# Fitting a minibinder to nicotinamidase

A methionine juts from a helix of Escherichia coli nicotinamidase, offering a flexible, oily side chain to any protein that approaches. This enzyme is our target, and the binder is a 93-residue minibinder that lays a sheet across that helix. None of these binders has been made or assayed, so every structure and outcome is computed.

Target sequence: MPPRALLLVDLQNDFCAGGALAVPEGDSTVDVANRLIDWCQSRGEAVIASQDWHPANHGSFASQHGVEPYTPGQLDGLPQTFWPDHCVQNSEGAQLHPLLHQKAIAAVFHKGENPLVDSYSAFFDNGRRQKTSLDDWLRDHEIDELIVMGLATDYCVKFTVLDALQLGYKVNVITDGCRGVNIQPQDSAHAFMEMSAAGATLYTLADWEETQG

Starting binder: SNIPEEEIRFYVWRILADGRLWYLTLMVEASGVIFVIMDPDGEPHDFDTEAMTDDELVEAAHDFFRDHTEGDGAKSGDVQRLLAELAERLRNR

Predicted complex (target, then binder):
């Protein structure tokens, strides 16, 4: 197995146009993903994905607390933004986008299954109480470098990148393959700056293809 | 397909001023630009780019370093190179 994998973060219907937690221009990430998938397949590099996979009663849902979506608060002692109901297990909203080249995906890592804690990172829940199988899978395949893109820049992408760097992975982020929730207008810029300061290398897709080709 | 051809162009500078590391980000997208300076304590300083011309933004960046560093640090080659690169990226977007 080549030592590098493409990690597609949460490219799911609920985060795209018409979804319950639609990210502005979230659909544009799918074309970037498919181009990267083709690039990786031509080189024999693995493609993997994370997927929000919430029970219907997940504690991150505003509906569980009688508050408006996007309200800040606390969940089981941790800071929490309360979201619209989204990515409910087995729902249409939780499925990967239909135009994504899904047959190329070697493994999918569910997150956010525990109703008591949200899970932004593909590696750990927000309380770092449990990890997903992602780190073990990467180690078993002798992968030490990631290409990361997906939804949302300022949440799941950022926390996945920061966790990957802390775990010792080399991380490359494809910026035009990421879109942010942007509760505040600067949230994506802050997220990219945090990722860069932590050691990630940022590329546009065009720069990636030119320099890594 | 006509998938938006809008790139998010993301430029990062690492500036050594007063012996400490500052990070600057210019993010360029179809709707405009976002410019942020992160100080050595990790605090972001946002600029109101919607209220500024490109020349005003370059001057605001210069004034920021003048106001937050010793004079020699603000005139360092790194800060001067930053200002020239910032102006060029704004002009060519």
């Amino acid at each position: 197995m080549p030592p590098r994998a493409l990690l597609l973060v949460d490219l799911q219907n609920d985060f795209c146009a018409g979804g319950a937690l639609a990210v502005p221009e979230g659909d544009s990430t799918v074309d970037v993903a498919n181009r990267l998938i083709d690039w990786c397949q031509s080189r024999g590099e693995a493609v993997i994905a994370s997927q929000d996979w919430h029970p219907a009663n997940h504690g991150s849902f505003a509906s569980q607390h009688g508050v408006e979506p996007y309200t800040p608060g606390q969940l089981d002692g941790l800071p929490q933004t309360f979201w619209p109901d989204h990515c409910v297990q087995n729902s249409e909203g939780a499925q990967l986008h239909p135009l994504l080249h899904q047959k190329a995906i070697a493994a999918v890592f569910h997150k956010g299954e525990n109703p008591l804690v949200d899970s932004y990172s593909a590696f750990f829940d927000n309380g770092r109480r449990q990890k997903t199988s992602l780190d073990d899978w990467l180690r078993d395949h002798e992968i030490d470098e990631l290409i990361v893109m997906g939804l949302a820049t300022d949440y799941c992408v950022k926390f996945t990148v920061l966790d990957a760097l802390q775990l010792g992975y080399k991380v490359n982020v494809i910026t035009d393959g990421c879109r942010g929730v942007n509760i505040q207008p600067q949230d994506s810029a802050h997220a990219f700056m945090e990722m860069s300061a932590a050691g990630a290398t940022l590329y546009t897709l065009a720069d990636w293809e030119e320099t890594q080709g | 397909s006509n998938i938006p051809e809008e790139e998010i162009r993301f430029y990062v500078w690492r500036i050594l001023a007063d012996g400490r590391l500052w990070y600057l980000t210019l993010m360029v997208e179809a709707s405009g630009v976002i410019f942020v300076i992160m100080d050595p304590d990790g605090e972001p300083h946002d600029f109101d780019t919607e209220a500024m011309t490109d020349d005003e933004l370059v001057e605001a960046a210069h004034d920021f370093f003048r106001d937050h560093t010793e004079g020699d640090g603000a005139k360092s080659g790194d800060v001067q190179r930053l200002l020239a690169e910032l102006a060029e990226r704004l002009r060519n977007r």

Each variant is built on, and compared with, the working design, meaning the best so far. Its substitutions carry forward only when it becomes the new working design.

## The N-terminal loop and strand 2

Problem: Binder loop residue I8 rests against target R179 and forms a backbone hydrogen bond with target T175. What does I8L do?

Solution: Predicted affinity decreases. The binder can no longer be placed reliably on the target, so there are no contacts to explain why moving a side-chain branch matters.

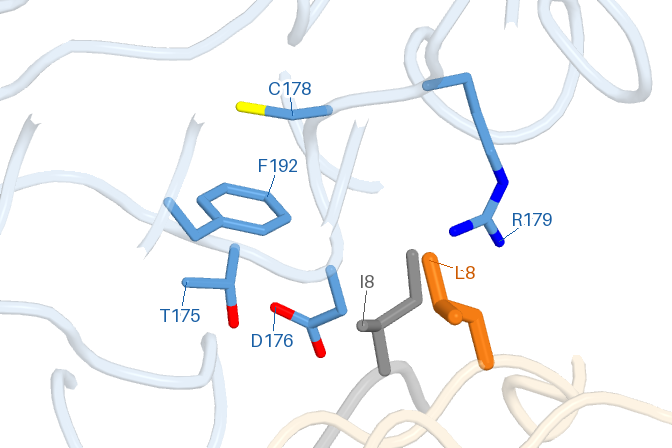
I8L is shown near target T175, R179 and F192, with the old side chain gray, the new one orange and target residues blue. Only one of the repeated predictions is pictured each time, with dashes for its possible hydrogen bonds; the text counts only contacts that most of the models share.

Problem: On binder strand 2, M27 lies against target S188, A189 and F192. How does the similarly sized M27Q fare?

Solution: This variant is expected to be a weaker binder, and its placement is uncertain. A polar amide probably suits this largely nonpolar patch less well than methionine does.

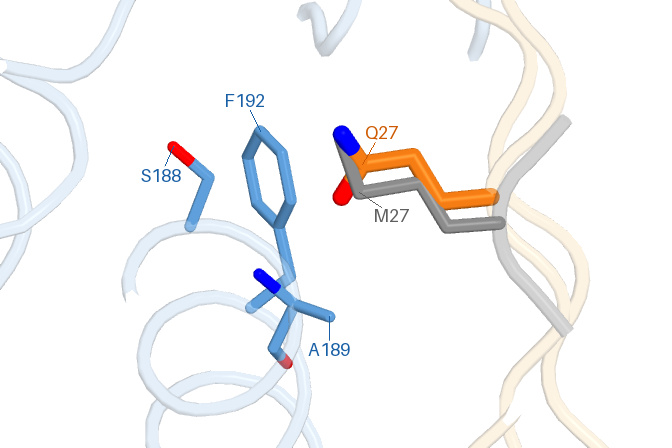
M27Q is shown beside target S188, A189 and F192.

Problem: Binder I3, in the loop, has no lasting contact with the target. Does adding a charge with I3K matter?

Solution: Predicted affinity is essentially unchanged. Contacts appear elsewhere, but the lysine finds no steady partner either, which may explain the result.

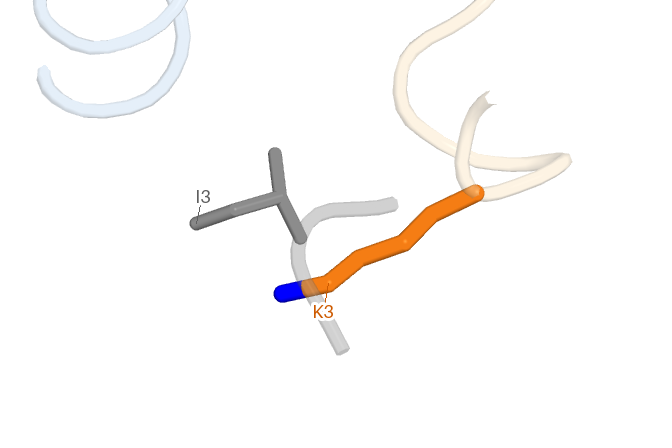
I3K is shown with the old binder overlaid on the new pose and no target residue close enough to draw.

Problem: What if the same unengaged isoleucine becomes aromatic, through I3Y?

Solution: The substitution is predicted to be harmless, with no gain. Tyrosine reaches target T204, A206 and D207, hydrogen-bonding to the last. Contacts made by a mobile chain end may barely repay the cost of ordering it.

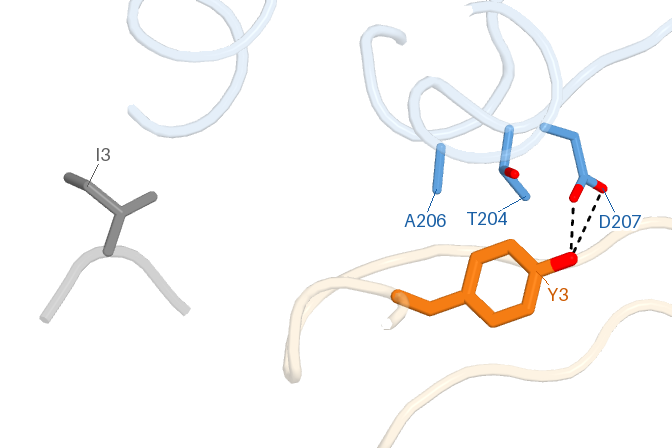
I3Y is shown near target T204, A206 and D207, with the old binder overlaid on the new pose.

## Across the sheet

Problem: Binder I34, on strand 3, touches target Q186 and A189. Binder D46, on strand 4, touches target Q186 and hydrogen-bonds to target H190. What follows from I34L/D46L?

Solution: The variant is predicted to bind far more weakly, and no dependable arrangement of the complex emerges. Leucine cannot supply aspartate's side-chain hydrogen bond, a plausible cause, although either substitution could contribute.

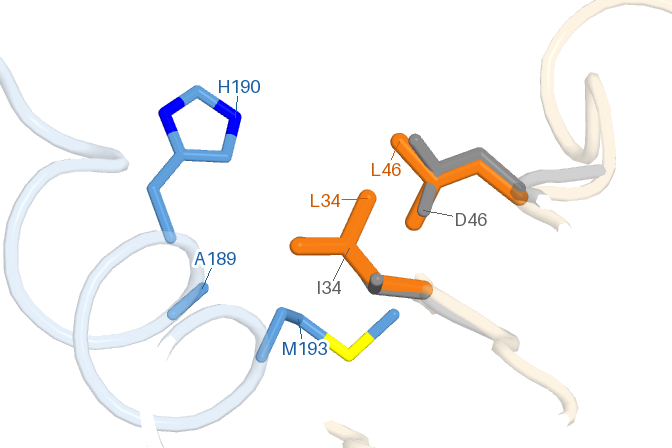
I34L/D46L is shown near target A189, H190 and M193, with the old binder overlaid on the new pose.

Problem: Binder T25, on strand 2, meets the target's helical methionine, M193, while binder P44, on strand 4, meets target H190. How does T25L/P44I compare?

Solution: Predicted affinity increases greatly, and this becomes the working design. L25 spans target A189, F192 and M193, while I44 keeps the histidine contact. Leucine likely suits the oily patch, and isoleucine generally fits a strand better than proline, but their contributions cannot be separated.

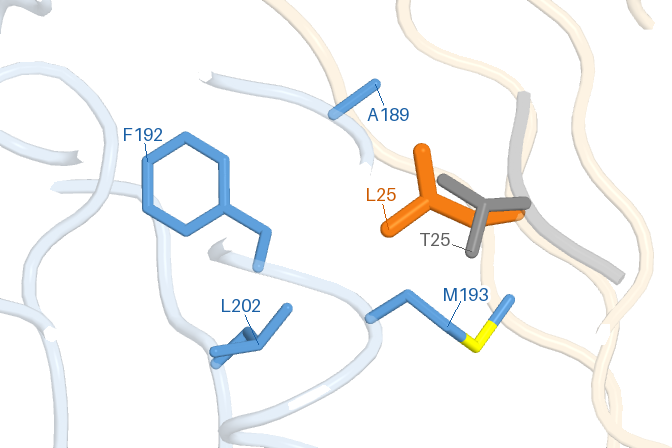
T25L is shown among target A189, F192, M193 and L202.

Problem: On binder strand 1, F10 leans against target T175 and F192. What happens with the smaller side chain of F10V?

Solution: The variant is expected to be a much stronger binder and takes over as the working design. Valine keeps both contacts and adds target L202, while binder I8 regains a backbone hydrogen bond to target T175 that the previous step had lost. A compact side chain may let the strand settle closer.

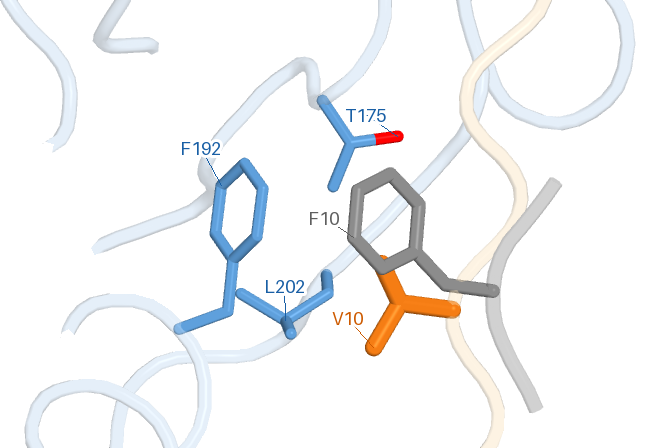
F10V is shown with target T175, F192 and L202.

Problem: Binder D46 now hydrogen-bonds to target Q186 and H190. What is the effect of D46T, which keeps the position polar?

Solution: It is predicted to be very harmful. Threonine only grazes those two residues, suggesting that their hydrogen-bond donors call for the reach and charge of a carboxylate.

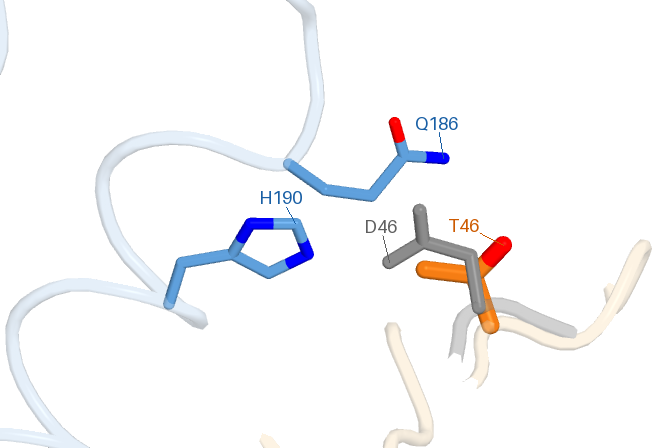
D46T is shown next to target Q186 and H190.

Problem: Binder V36, on strand 3, contacts target M193. Does the larger V36L change anything?

Solution: Predicted affinity stays about level. Leucine adds target A189 and H190, but binder L25 loses target A189 and binder D46 loses its hydrogen bond to target Q186. The gains and losses may cancel.

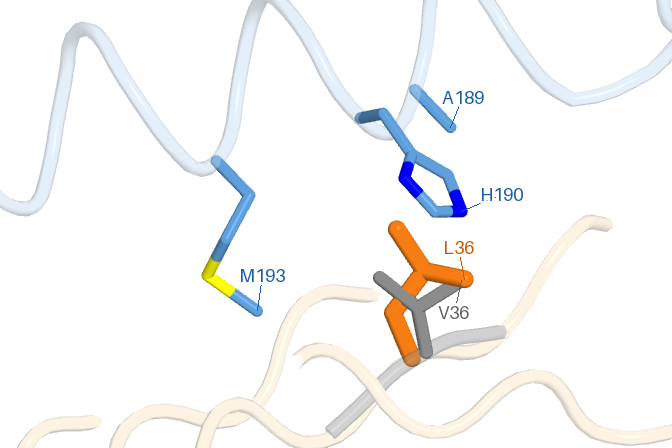
V36L is shown against target A189, H190 and M193.

Problem: Binder L24, on strand 2, only brushes target M193. What comes of trimming it with L24A?

Solution: The variant is predicted to bind slightly more tightly and becomes the working design. Alanine is just as marginal at the interface, so the contacts do not explain this small gain.

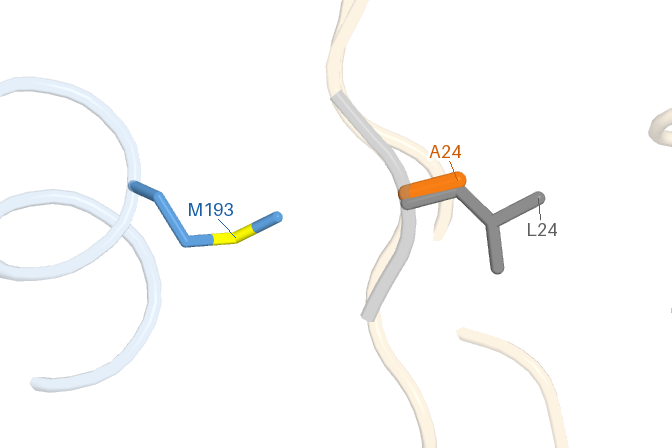
L24A is shown with target M193.

## The loops and strands 3 and 4

Problem: Binder K75 sits in a loop without a regular partner on the target. Does K75A shift the prediction?

Solution: The substitution is predicted to be neutral. Alanine is equally unengaged, so this position probably contributes little to the interface.

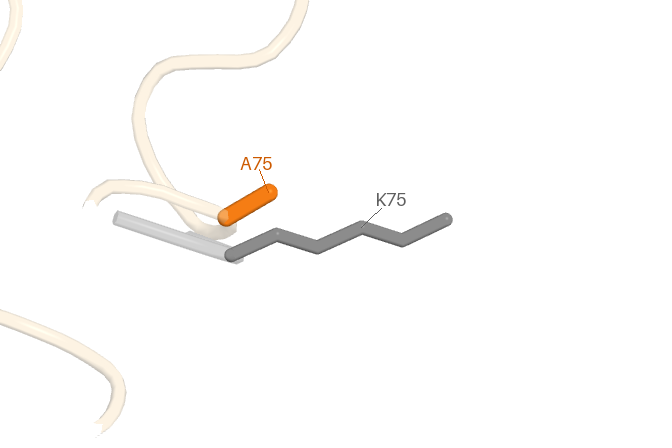
K75A is shown with no target residue near enough to draw.

Problem: Binder I8 touches target D176 and R179, besides its backbone bond to target T175. Binder I44 touches target H190 and M193. What does I8D/I44F do?

Solution: Predicted affinity hardly moves. D8 trades isoleucine's contacts for a salt bridge with target R179, and F44 extends to target E194. Both substitutions could be neutral, or one could offset the other.

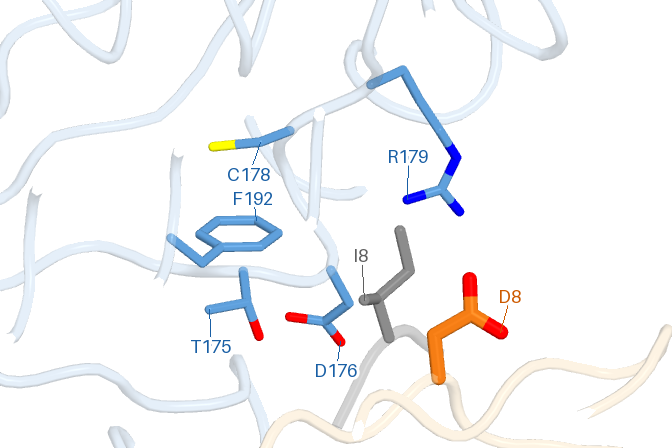
I8D is shown near target T175, D176 and R179.

Problem: Binder loop residue E6 makes a backbone hydrogen bond to target R179 and lies near target D31, another negative charge. How does the charge reversal E6K fare?

Solution: The variant is expected to bind about as tightly as the working design. Lysine keeps the backbone bond and forms a salt bridge with target E25, perhaps too exposed to water to add much.

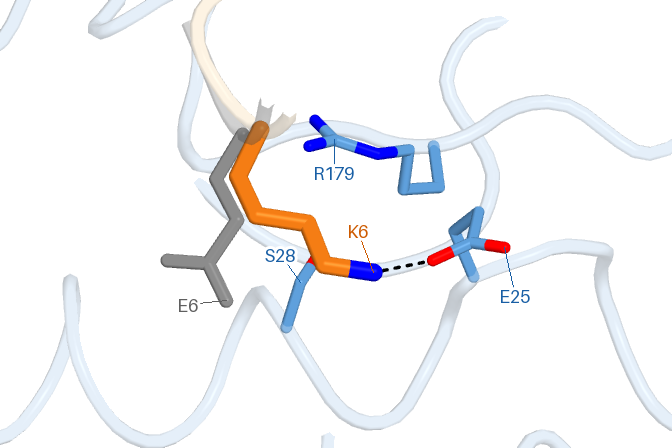
E6K is shown with target E25, S28 and R179.

Problem: What if E6Y instead replaces that glutamate near target D31 with an uncharged ring?

Solution: Predicted affinity again holds steady. Tyrosine lies against target E25 and S28 and retains the bond to target R179. Because that bond uses the backbone, it can probably survive quite different side chains.

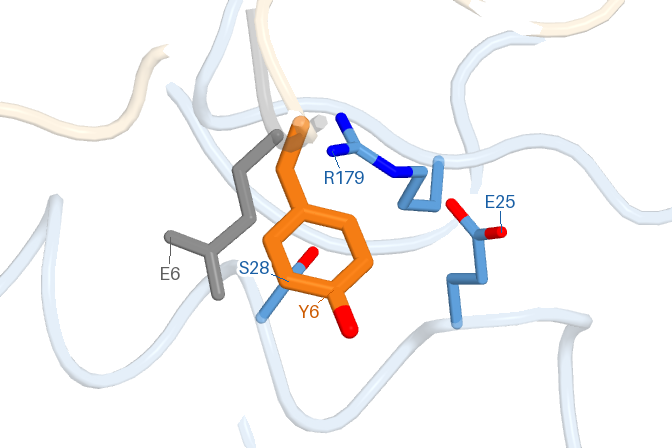
E6Y is shown beside target E25, S28 and R179.

Problem: Binder M38, on strand 3, covers target M193 and A197, while binder E6 holds target R179 through its backbone. What results from E6D/M38I?

Solution: Predicted affinity decreases sharply. D6 keeps the backbone bond, but I38 does not reach target A197, and binder I44 loses target M193. Given the tolerance seen at binder position 6, losing methionine's reach is the likelier cause, though no variant isolates it.

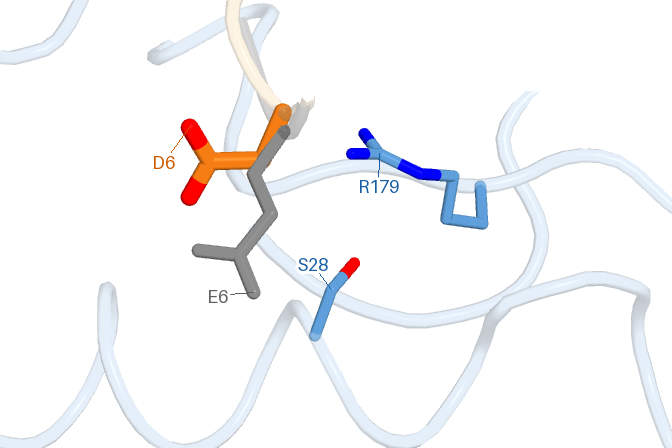
E6D is shown near target S28 and R179.

## The whole interface

The best design overall carries F10V/L24A/T25L/P44I and is predicted to bind far more tightly than the starting binder.

Final binder: SNIPEEEIRVYVWRILADGRLWYALLMVEASGVIFVIMDPDGEIHDFDTEAMTDDELVEAAHDFFRDHTEGDGAKSGDVQRLLAELAERLRNR

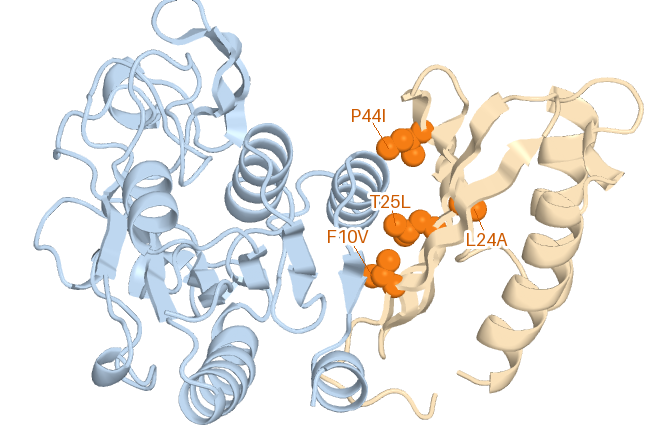
The final complex is shown with the target pale blue, the binder pale orange and side chains that differ from the start as orange spheres.

The predictions favor a nonpolar sheet face over target A189, F192, M193 and A197. On the binder, that means a compact valine at position 10, methionine at 27, and the jointly introduced leucine at 25 and isoleucine at 44. Keeping binder I34 and M38 also looks prudent, though the evidence comes from paired substitutions. Beside this oily patch, the predictions favor aspartate at binder position 46, hydrogen-bonded to target Q186 and H190.

They argue against a bulky ring at binder position 10, a polar amide at 27, loss of the carboxylate at 46, and leucine in place of isoleucine at 8. Extra side-chain contacts from binder loop positions 3 and 6 bring no predicted benefit, so the fit of the sheet deserves attention first.